# A nanobody against a MaoC-like domain-containing protein

Target, a MaoC-like domain-containing protein: MPSAPIAVGDVPVFRRTVTETDMVLFAGITGDFAANHTDEEYMRRTVYGTRHVHGALVVGFMSTVAGRALEHARPDGLVPVSLGYDRIRFVRAVFPGQTLRLRYEFVTWDPEELRATATVAAFVEDELVAVGTHVVVWVPADPA

Starting nanobody (VHH): EVQLVESGGGLVQAGGSLRLSCVASGINVDEVWMAWYRQPPGNERDWVATISKLDIIYADSVKGRFTVSRDNAKNTLYLQMNSLEPEDTATYYCWDIDNRIWGQGTLVTVSS

Predicted complex (target, then binder):
């Protein structure tokens, strides 16, 4: 029975100040030019007061912290693969100039399925802004 | 219709314990992200803990002292608060993240 591949007690963290440049690059890559992220005059008239960061970009940063958490989790010719994210919720809007901190915390391990779940969460100044469950499976590395 | 009712607040001495309850109706507490927040006197609401299914995360200020749990049969979320400090004095709220519904809050006062 294989042991859990994620080390207990060391919670990987990732920090990034999200910039307008990040939003423009993300919009350019994805095609997501919705007014919420691009139209300052429109957004000034909303409860948000200004353009806000794509929720999906925050999910992109969840992938970054997950990658850091899984960097050395390669037991016996196995590789971790993201199976998905469950129940992602955007709790508060994130604005350009804010610094995101992401945390990745192991929750469950299933040695029969070689599957783990982790809570992945994003914060601005210690306030929760996004949360979800990352589902990871270990699969054989390609044989030579 | 979603409604959340907190209870269990009161006056306690530093070092003491309290258990707060949040009874929900109109949702199943195990199907949504639920959270505890607190509002110290004269301050903004601060995040305390979040739970869904088996996922539980805590603010650094309460980790190791507070425990979130739930009873699905009673559709109730709990916050067990141990080793209470005067800085924990606040009105505590439960919050349904998915439906964006707050409870009315329950006051906890920790005396020195």
């Amino acid at each position: 029975m294989p042991s859990a591949p994620i080390a207990v007690g060391d919670v990987p963290v990732f920090r990034r100040t999200v910039t307008e440049t990040d939003m423009v690059l993300f919009a350019g890559i994805t095609g997501d030019f919705a007014a919420n992220h691009t139209d300052e005059e429109y957004m000034r008239r909303t409860v948000y007061g200004t353009r806000h960061v794509h929720g999906a970009l925050v999910v992109g940063f969840m992938s970054t912290v997950a990658g850091r958490a899984l960097e050395h989790a390669r037991p016996d010719g196995l590789v971790p693969v993201s199976l998905g994210y469950d129940r992602i919720r955007f709790v508060r809007a994130v604005f350009p100039g804010q610094t995101l901190r992401l945390r990745y915390e192991f929750v469950t391990w299933d040695p029969e399925e070689l599957r783990a779940t982790a809570t992945v969460a994003a914060f601005v100044e210690d306030e929760l802004v996004a949360v979800g469950t990352h589902v990871v499976v270990w699969v054989p590395a390609d044989p030579a | 219709e979603v409604q959340l009712v907190e209870s269990g607040g009161g006056l306690v001495q530093a070092g003491g314990s309290l258990r707060l309850s949040c009874v929900a109706s109109g949702i199943n507490v195990d199907e949504v992200w639920m959270a505890w927040y607190r509002q110290p006197p004269g301050n903004e609401r601060d995040w305390v803990a979040t739970i869904s299914k088996l996922d539980i995360i805590y603010a650094d200020s309460v980790k190791g002292r507070f425990t979130v749990s739930r009873d699905n049969a009673k559709n109730t979320l709990y916050l067990q608060m141990n080793s209470l400090e005067p800085e924990d004095t606040a009105t505590y709220y439960c919050w349904d993240i998915d439906n964006r519904i707050w409870g009315q809050g329950t006051l906890v006062t920790v005396s020195s």

Residues are numbered sequentially along each chain, not by an antibody scheme. All structures here are predicted, and the effect of each mutation is inferred from the modelled interface rather than measured.

## The site

The site is a stretch of β-strands with adjoining loops. The target's strands present hydrophobic F123, L128 and V131 along with polar T119 and T133, while a loop carries R87, R89 and V91.

In the starting nanobody, W33 of CDR1 lies against target R89, V131 and G132 and hydrogen bonds to the R87 backbone. CDR2 meets the strands through T50 and D55, and CDR3 meets the loop through W95, I97 and D98. From the framework, W47 rests on target F123 and L128, and D60 forms a salt bridge with target R103.

Each variant is made from, and compared with, the reference: the best design so far, initially the starting nanobody.

## CDR2 and the surrounding hydrophobic contacts

L54H/I56Y leaves predicted binding about where it was. Both positions are in CDR2, at the edge of the interface. Histidine 54 only grazes target V107 and T108, as leucine does, and tyrosine 56 just reaches target E105 and T119, where isoleucine has no consistent contact. Binder I57 gains packing against target R103 and F123, without a net benefit. This edge seems to tolerate both ring side chains, but the mutations are not kept.

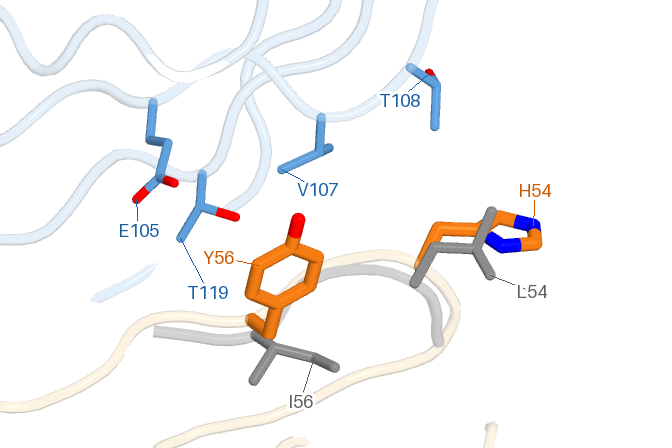
L54H/I56Y beside target E105, V107, T108 and T119, with old side chains in gray, new ones in orange and target residues in blue. The close-ups each come from a single predicted structure, whose polar contacts are dashed; the text follows the consensus of the predictions, so the two can differ.

T50Y/W95M is a much poorer predicted binder and is dropped. In the reference, T50 of CDR2 sits against target L128 and W95 of CDR3 against target V91. The model cannot place the variant reliably, so its contacts are unknown. Tyrosine may crowd a space that suits threonine, or methionine may fail to replace the broad tryptophan ring.

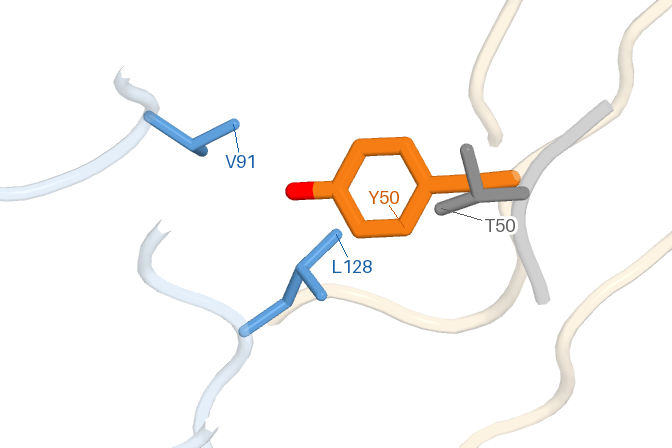
T50Y, shown with target V91 and L128.

With L54G/I97N, predicted binding is far weaker, and the reference stands. Binder L54 has only a light contact with target V107 and T108, whereas I97 in CDR3 lies against target R89 and V91. The variant has no dependable binding geometry. Asparagine puts a polar amide at a nonpolar contact and glycine may loosen CDR2; either could be responsible.

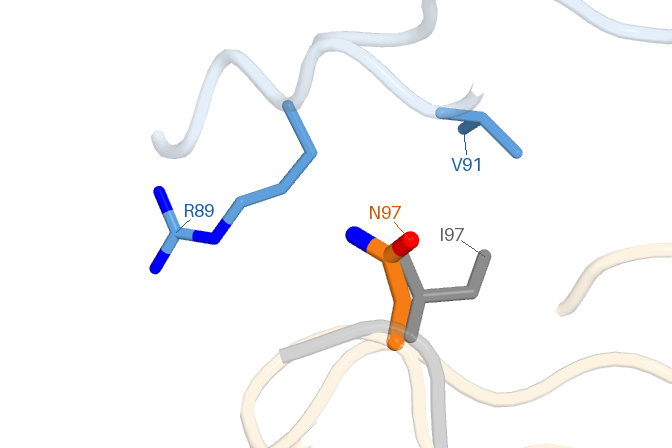
I97N near target R89 and V91, with the variant laid onto the reference pose.

W33F/D55Y is expected to hurt greatly and is not kept. Phenylalanine lacks the ring NH that lets binder W33 donate a hydrogen bond to the target R87 backbone, and it offers less surface to R89, V131 and G132. Tyrosine is much bulkier than binder D55, which hydrogen bonds to target T119 and T133. Both regions may be disturbed, though the modelled complex is too uncertain to show how.

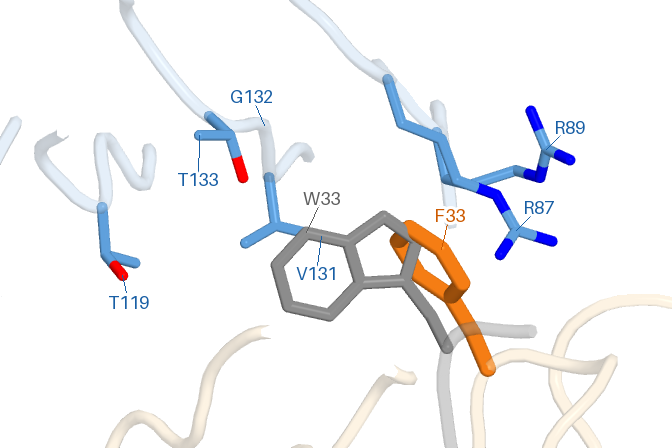
W33F among target R87, R89, V131 and G132.

## Around target V91 and V131

R100I comes out behind in the prediction, so arginine stays. This CDR3 residue only skims target F90 and V91, and isoleucine makes no lasting contact in its place. So small a change in contacts does not explain the loss.

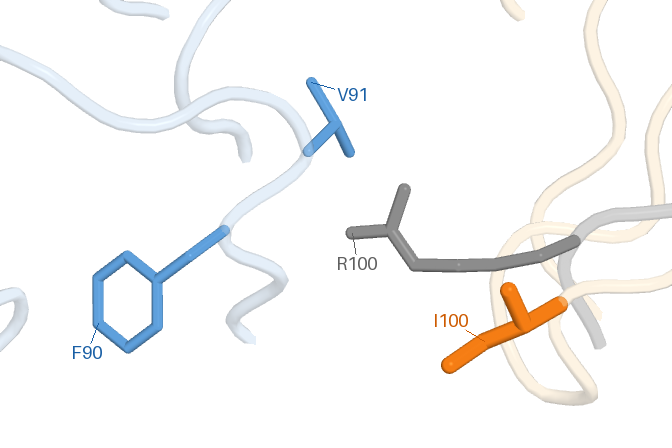
R100I next to target F90 and V91.

W33M/W95I is less likely to bind, by the model, and is set aside. Methionine 33 still meets target R89 and V131 but loses the G132 contact and the hydrogen bond to the R87 backbone. Isoleucine 95 no longer holds against target V91. Meanwhile, binder I57 takes over from T50 against target L128. Smaller hydrophobic side chains appear to do only part of the work of the two tryptophans, although the cost cannot be divided between them.

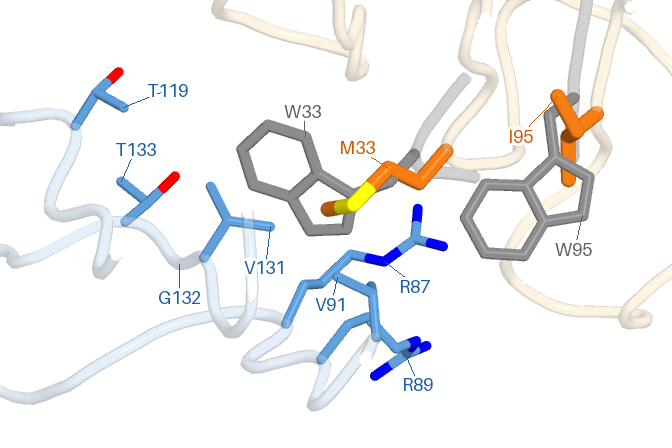
W33M/W95I with target R87, R89, V91, V131 and G132.

V32Y/I57N makes a far poorer predicted binder and is discarded. In the reference, V32 of CDR1 brushes target R87, and I57 of CDR2 sits loosely over target T119, A121, F123, L128 and V131. No reliable arrangement emerges for the variant. Those light contacts say little about so large a drop, but asparagine may be ill suited to a mostly nonpolar patch, or tyrosine may distort CDR1.

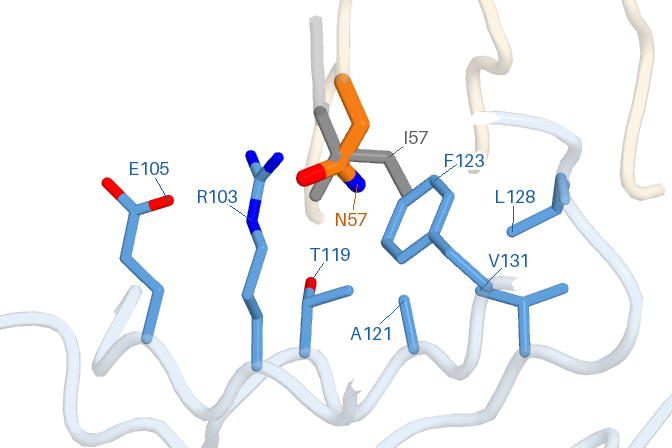
I57N with target T119, A121, F123, L128 and V131.

## The target's arginine loop

D55H/I97H falls far behind in the prediction, leaving the reference unchanged. The mutations replace the binder's hydrogen-bonding partner for target T119 and T133 and its aliphatic contact with R89 and V91. A rigid, polar imidazole may fit poorly at either place, but the model gives no trustworthy placement that would tell them apart.

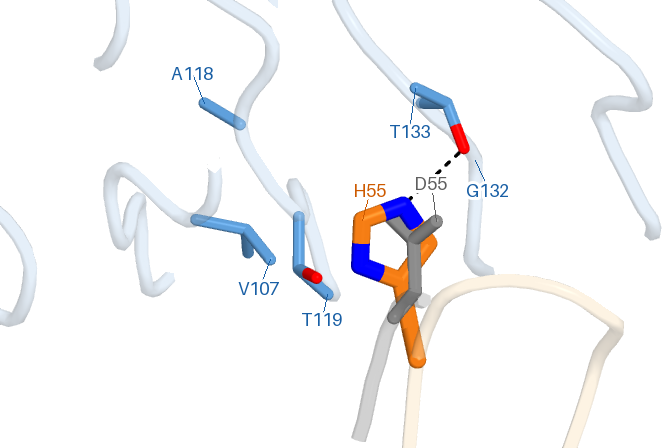
D55H beside target V107, T119 and T133.

D98L greatly weakens predicted binding and is not carried forward. Binder D98, in CDR3, lies against target R89 and forms a salt bridge with it; with leucine, the model no longer settles on a complex. Here a single mutation isolates the position. Leucine is roughly similar in shape but uncharged, which suggests that the carboxylate is what matters beside this positively charged loop.

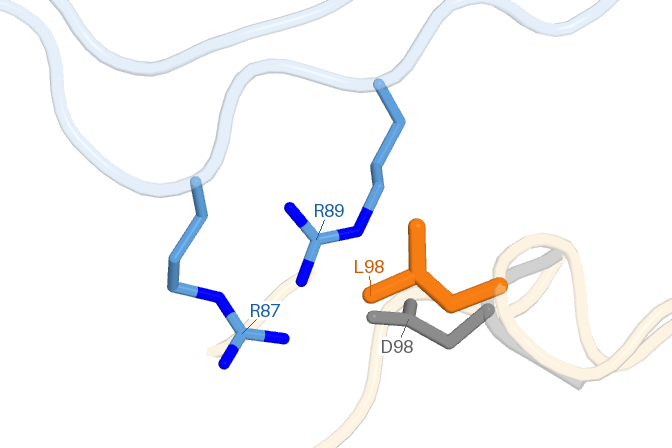
D98L near target R87 and R89, with the variant superimposed on the reference pose.

By the model, W33D/W95I is much less likely to bind, and both tryptophans stay. Their contacts span target R87, R89, V91, V131 and G132, and the variant cannot be positioned with confidence. It differs from W33M/W95I only at position 33 and suffers a larger loss. That position therefore seems to need nonpolar bulk more than a negative charge, despite the nearby arginines.

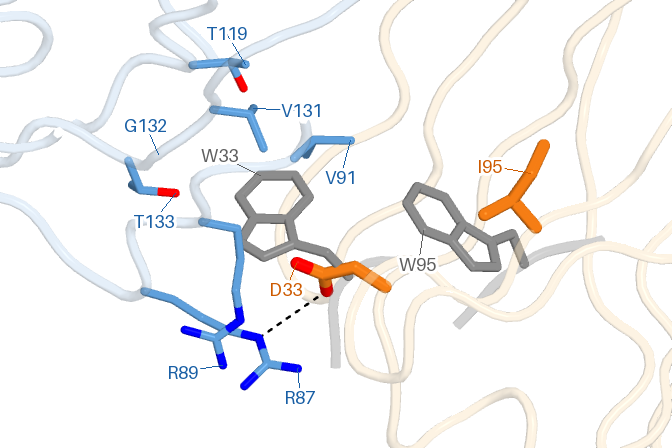
W33D/W95I with target R87, R89, V91, V131 and G132.

E31K/D98Q is expected to hurt badly and is dropped. Binder E31, in CDR1, hydrogen bonds to target R87 through its backbone, which lysine could in principle also do, but glutamine 98 cannot keep the salt bridge to target R89. The variant's contacts are unresolved. Removing two negative charges and adding a positive one near the arginines is a plausible cause, consistent with D98L, though the share of E31K is unknown.

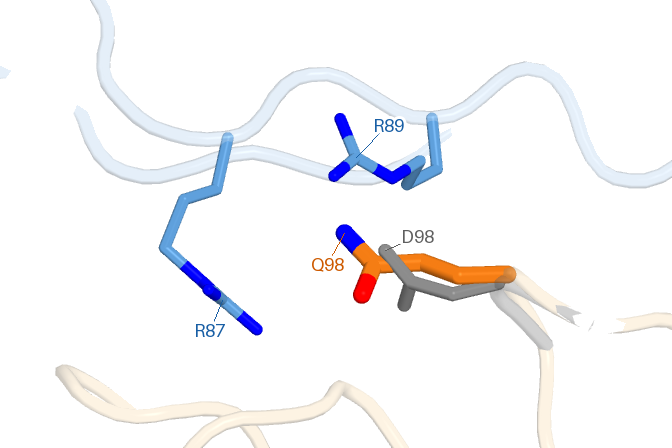
D98Q near target R87 and R89, with the variant overlaid on the reference pose.

## CDR2 between target R87 and the threonines

K53Y/D55N gives weaker predicted binding and is not kept. Tyrosine 53 leans on target R87, which lysine hardly reaches. Asparagine 55 gains a contact with target V107 and keeps a hydrogen bond to T119, but loses the packing on T119 and the hydrogen bond to T133. Those losses may outweigh the new contacts, although tyrosine could carry a cost of its own.

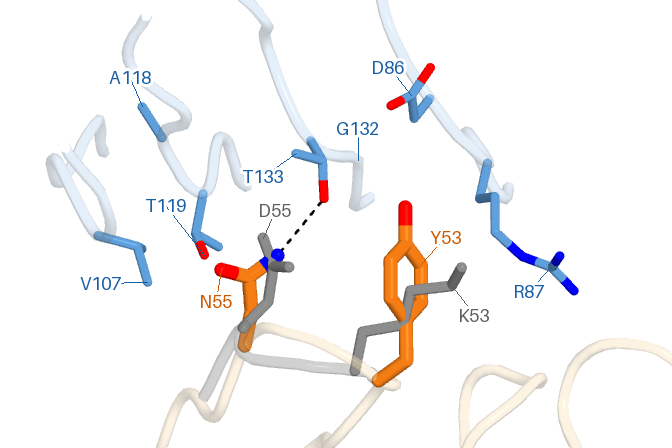
K53Y/D55N with target R87, V107, T119 and T133.

K53R is expected to help, and it becomes the reference. Where lysine only grazes target R87, the new arginine brings its positive charge close to that residue. Like charges would ordinarily repel, so the contacts do not account for the gain.

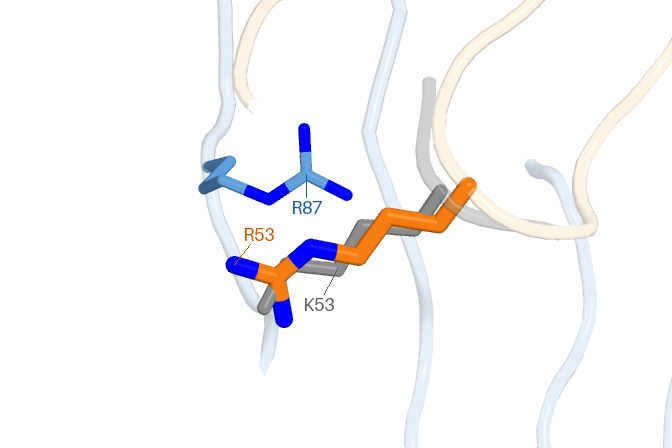
K53R beside target R87.

S52F/D55Q, made on the K53R reference, comes out ahead in the prediction and replaces it. Phenylalanine 52 trades serine's hydrogen bond to target R87 for packing against it, a common pairing of an aromatic ring with arginine. Glutamine 55 keeps the hydrogen bonds to target T119 and T133, and its longer side chain lies against both threonines and V107.

Elsewhere, binder D98 gains a salt bridge to target R87, binder R53 is no longer close to that arginine, and binder I57 shifts from target T119 to L128. Added packing and better charge pairing probably contribute, but neither mutation can be credited alone.

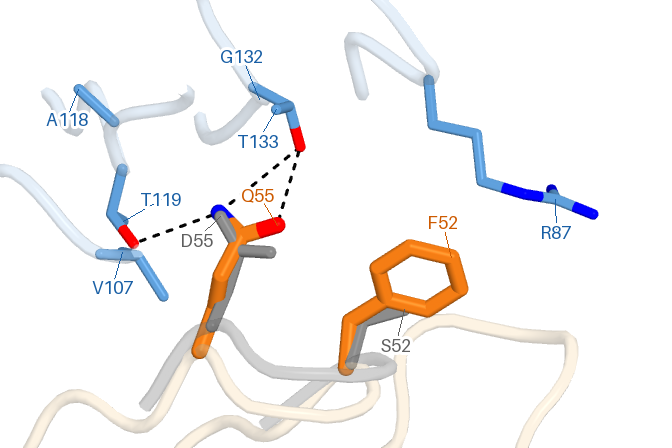
S52F/D55Q with target R87, V107, T119 and T133.

With I97F/D98G, predicted binding is much weaker, and the reference holds. Glycine removes the side chain that now bridges target R87 and R89, while phenylalanine adds bulk where isoleucine fits against R89 and V91. The model finds no convincing complex. Given D98L, losing the aspartate may be enough to explain this, so the effect of I97F remains open.

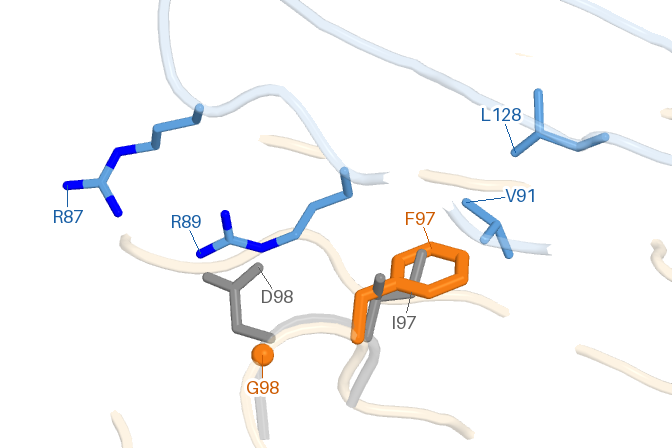
I97F/D98G with target R87, R89 and V91.

## The whole interface

The best design overall is S52F/K53R/D55Q, a far better predicted binder than the starting nanobody, with a confidently modelled interface.

Its sequence: EVQLVESGGGLVQAGGSLRLSCVASGINVDEVWMAWYRQPPGNERDWVATIFRLQIIYADSVKGRFTVSRDNAKNTLYLQMNSLEPEDTATYYCWDIDNRIWGQGTLVTVSS

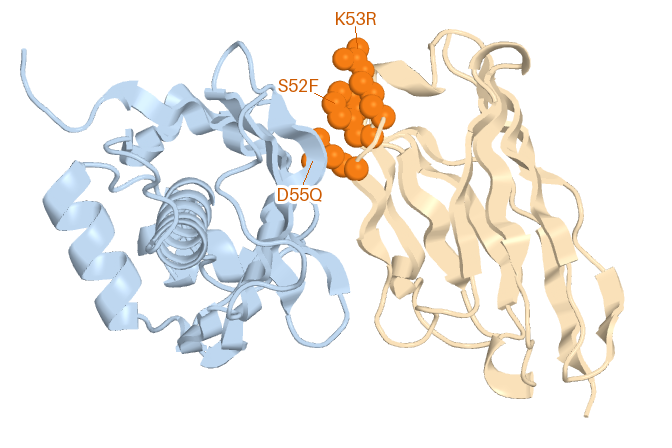
The final complex, with the target in pale blue, the nanobody in pale orange and the side chains that differ from the start as orange spheres.

At the target's arginine loop, the predictions favor an acidic side chain at binder position 98, paired with R87 and R89. Around it they favor nonpolar packing from binder W33, W95 and I97, with W33 also bonding to the target backbone. Arginine is preferred to lysine at 53 and to isoleucine at 100, for reasons the contacts leave unclear.

In CDR2, the favored combination is an aromatic ring at 52 against target R87 and a glutamine at 55 that reaches both T119 and T133. Binder W47, T50 and I57 cover the hydrophobic patch around target L128. Binder D60 pairs with target R101 in the final model, although neither it nor W47 is varied here.

The predictions argue most directly against removing the charge at 98 or putting aspartate at 33. On the weaker evidence of paired mutations, they also disfavor shrinking W33 and W95, placing polar residues at 57 or 97, and putting bulky rings at 32, 50 or 55.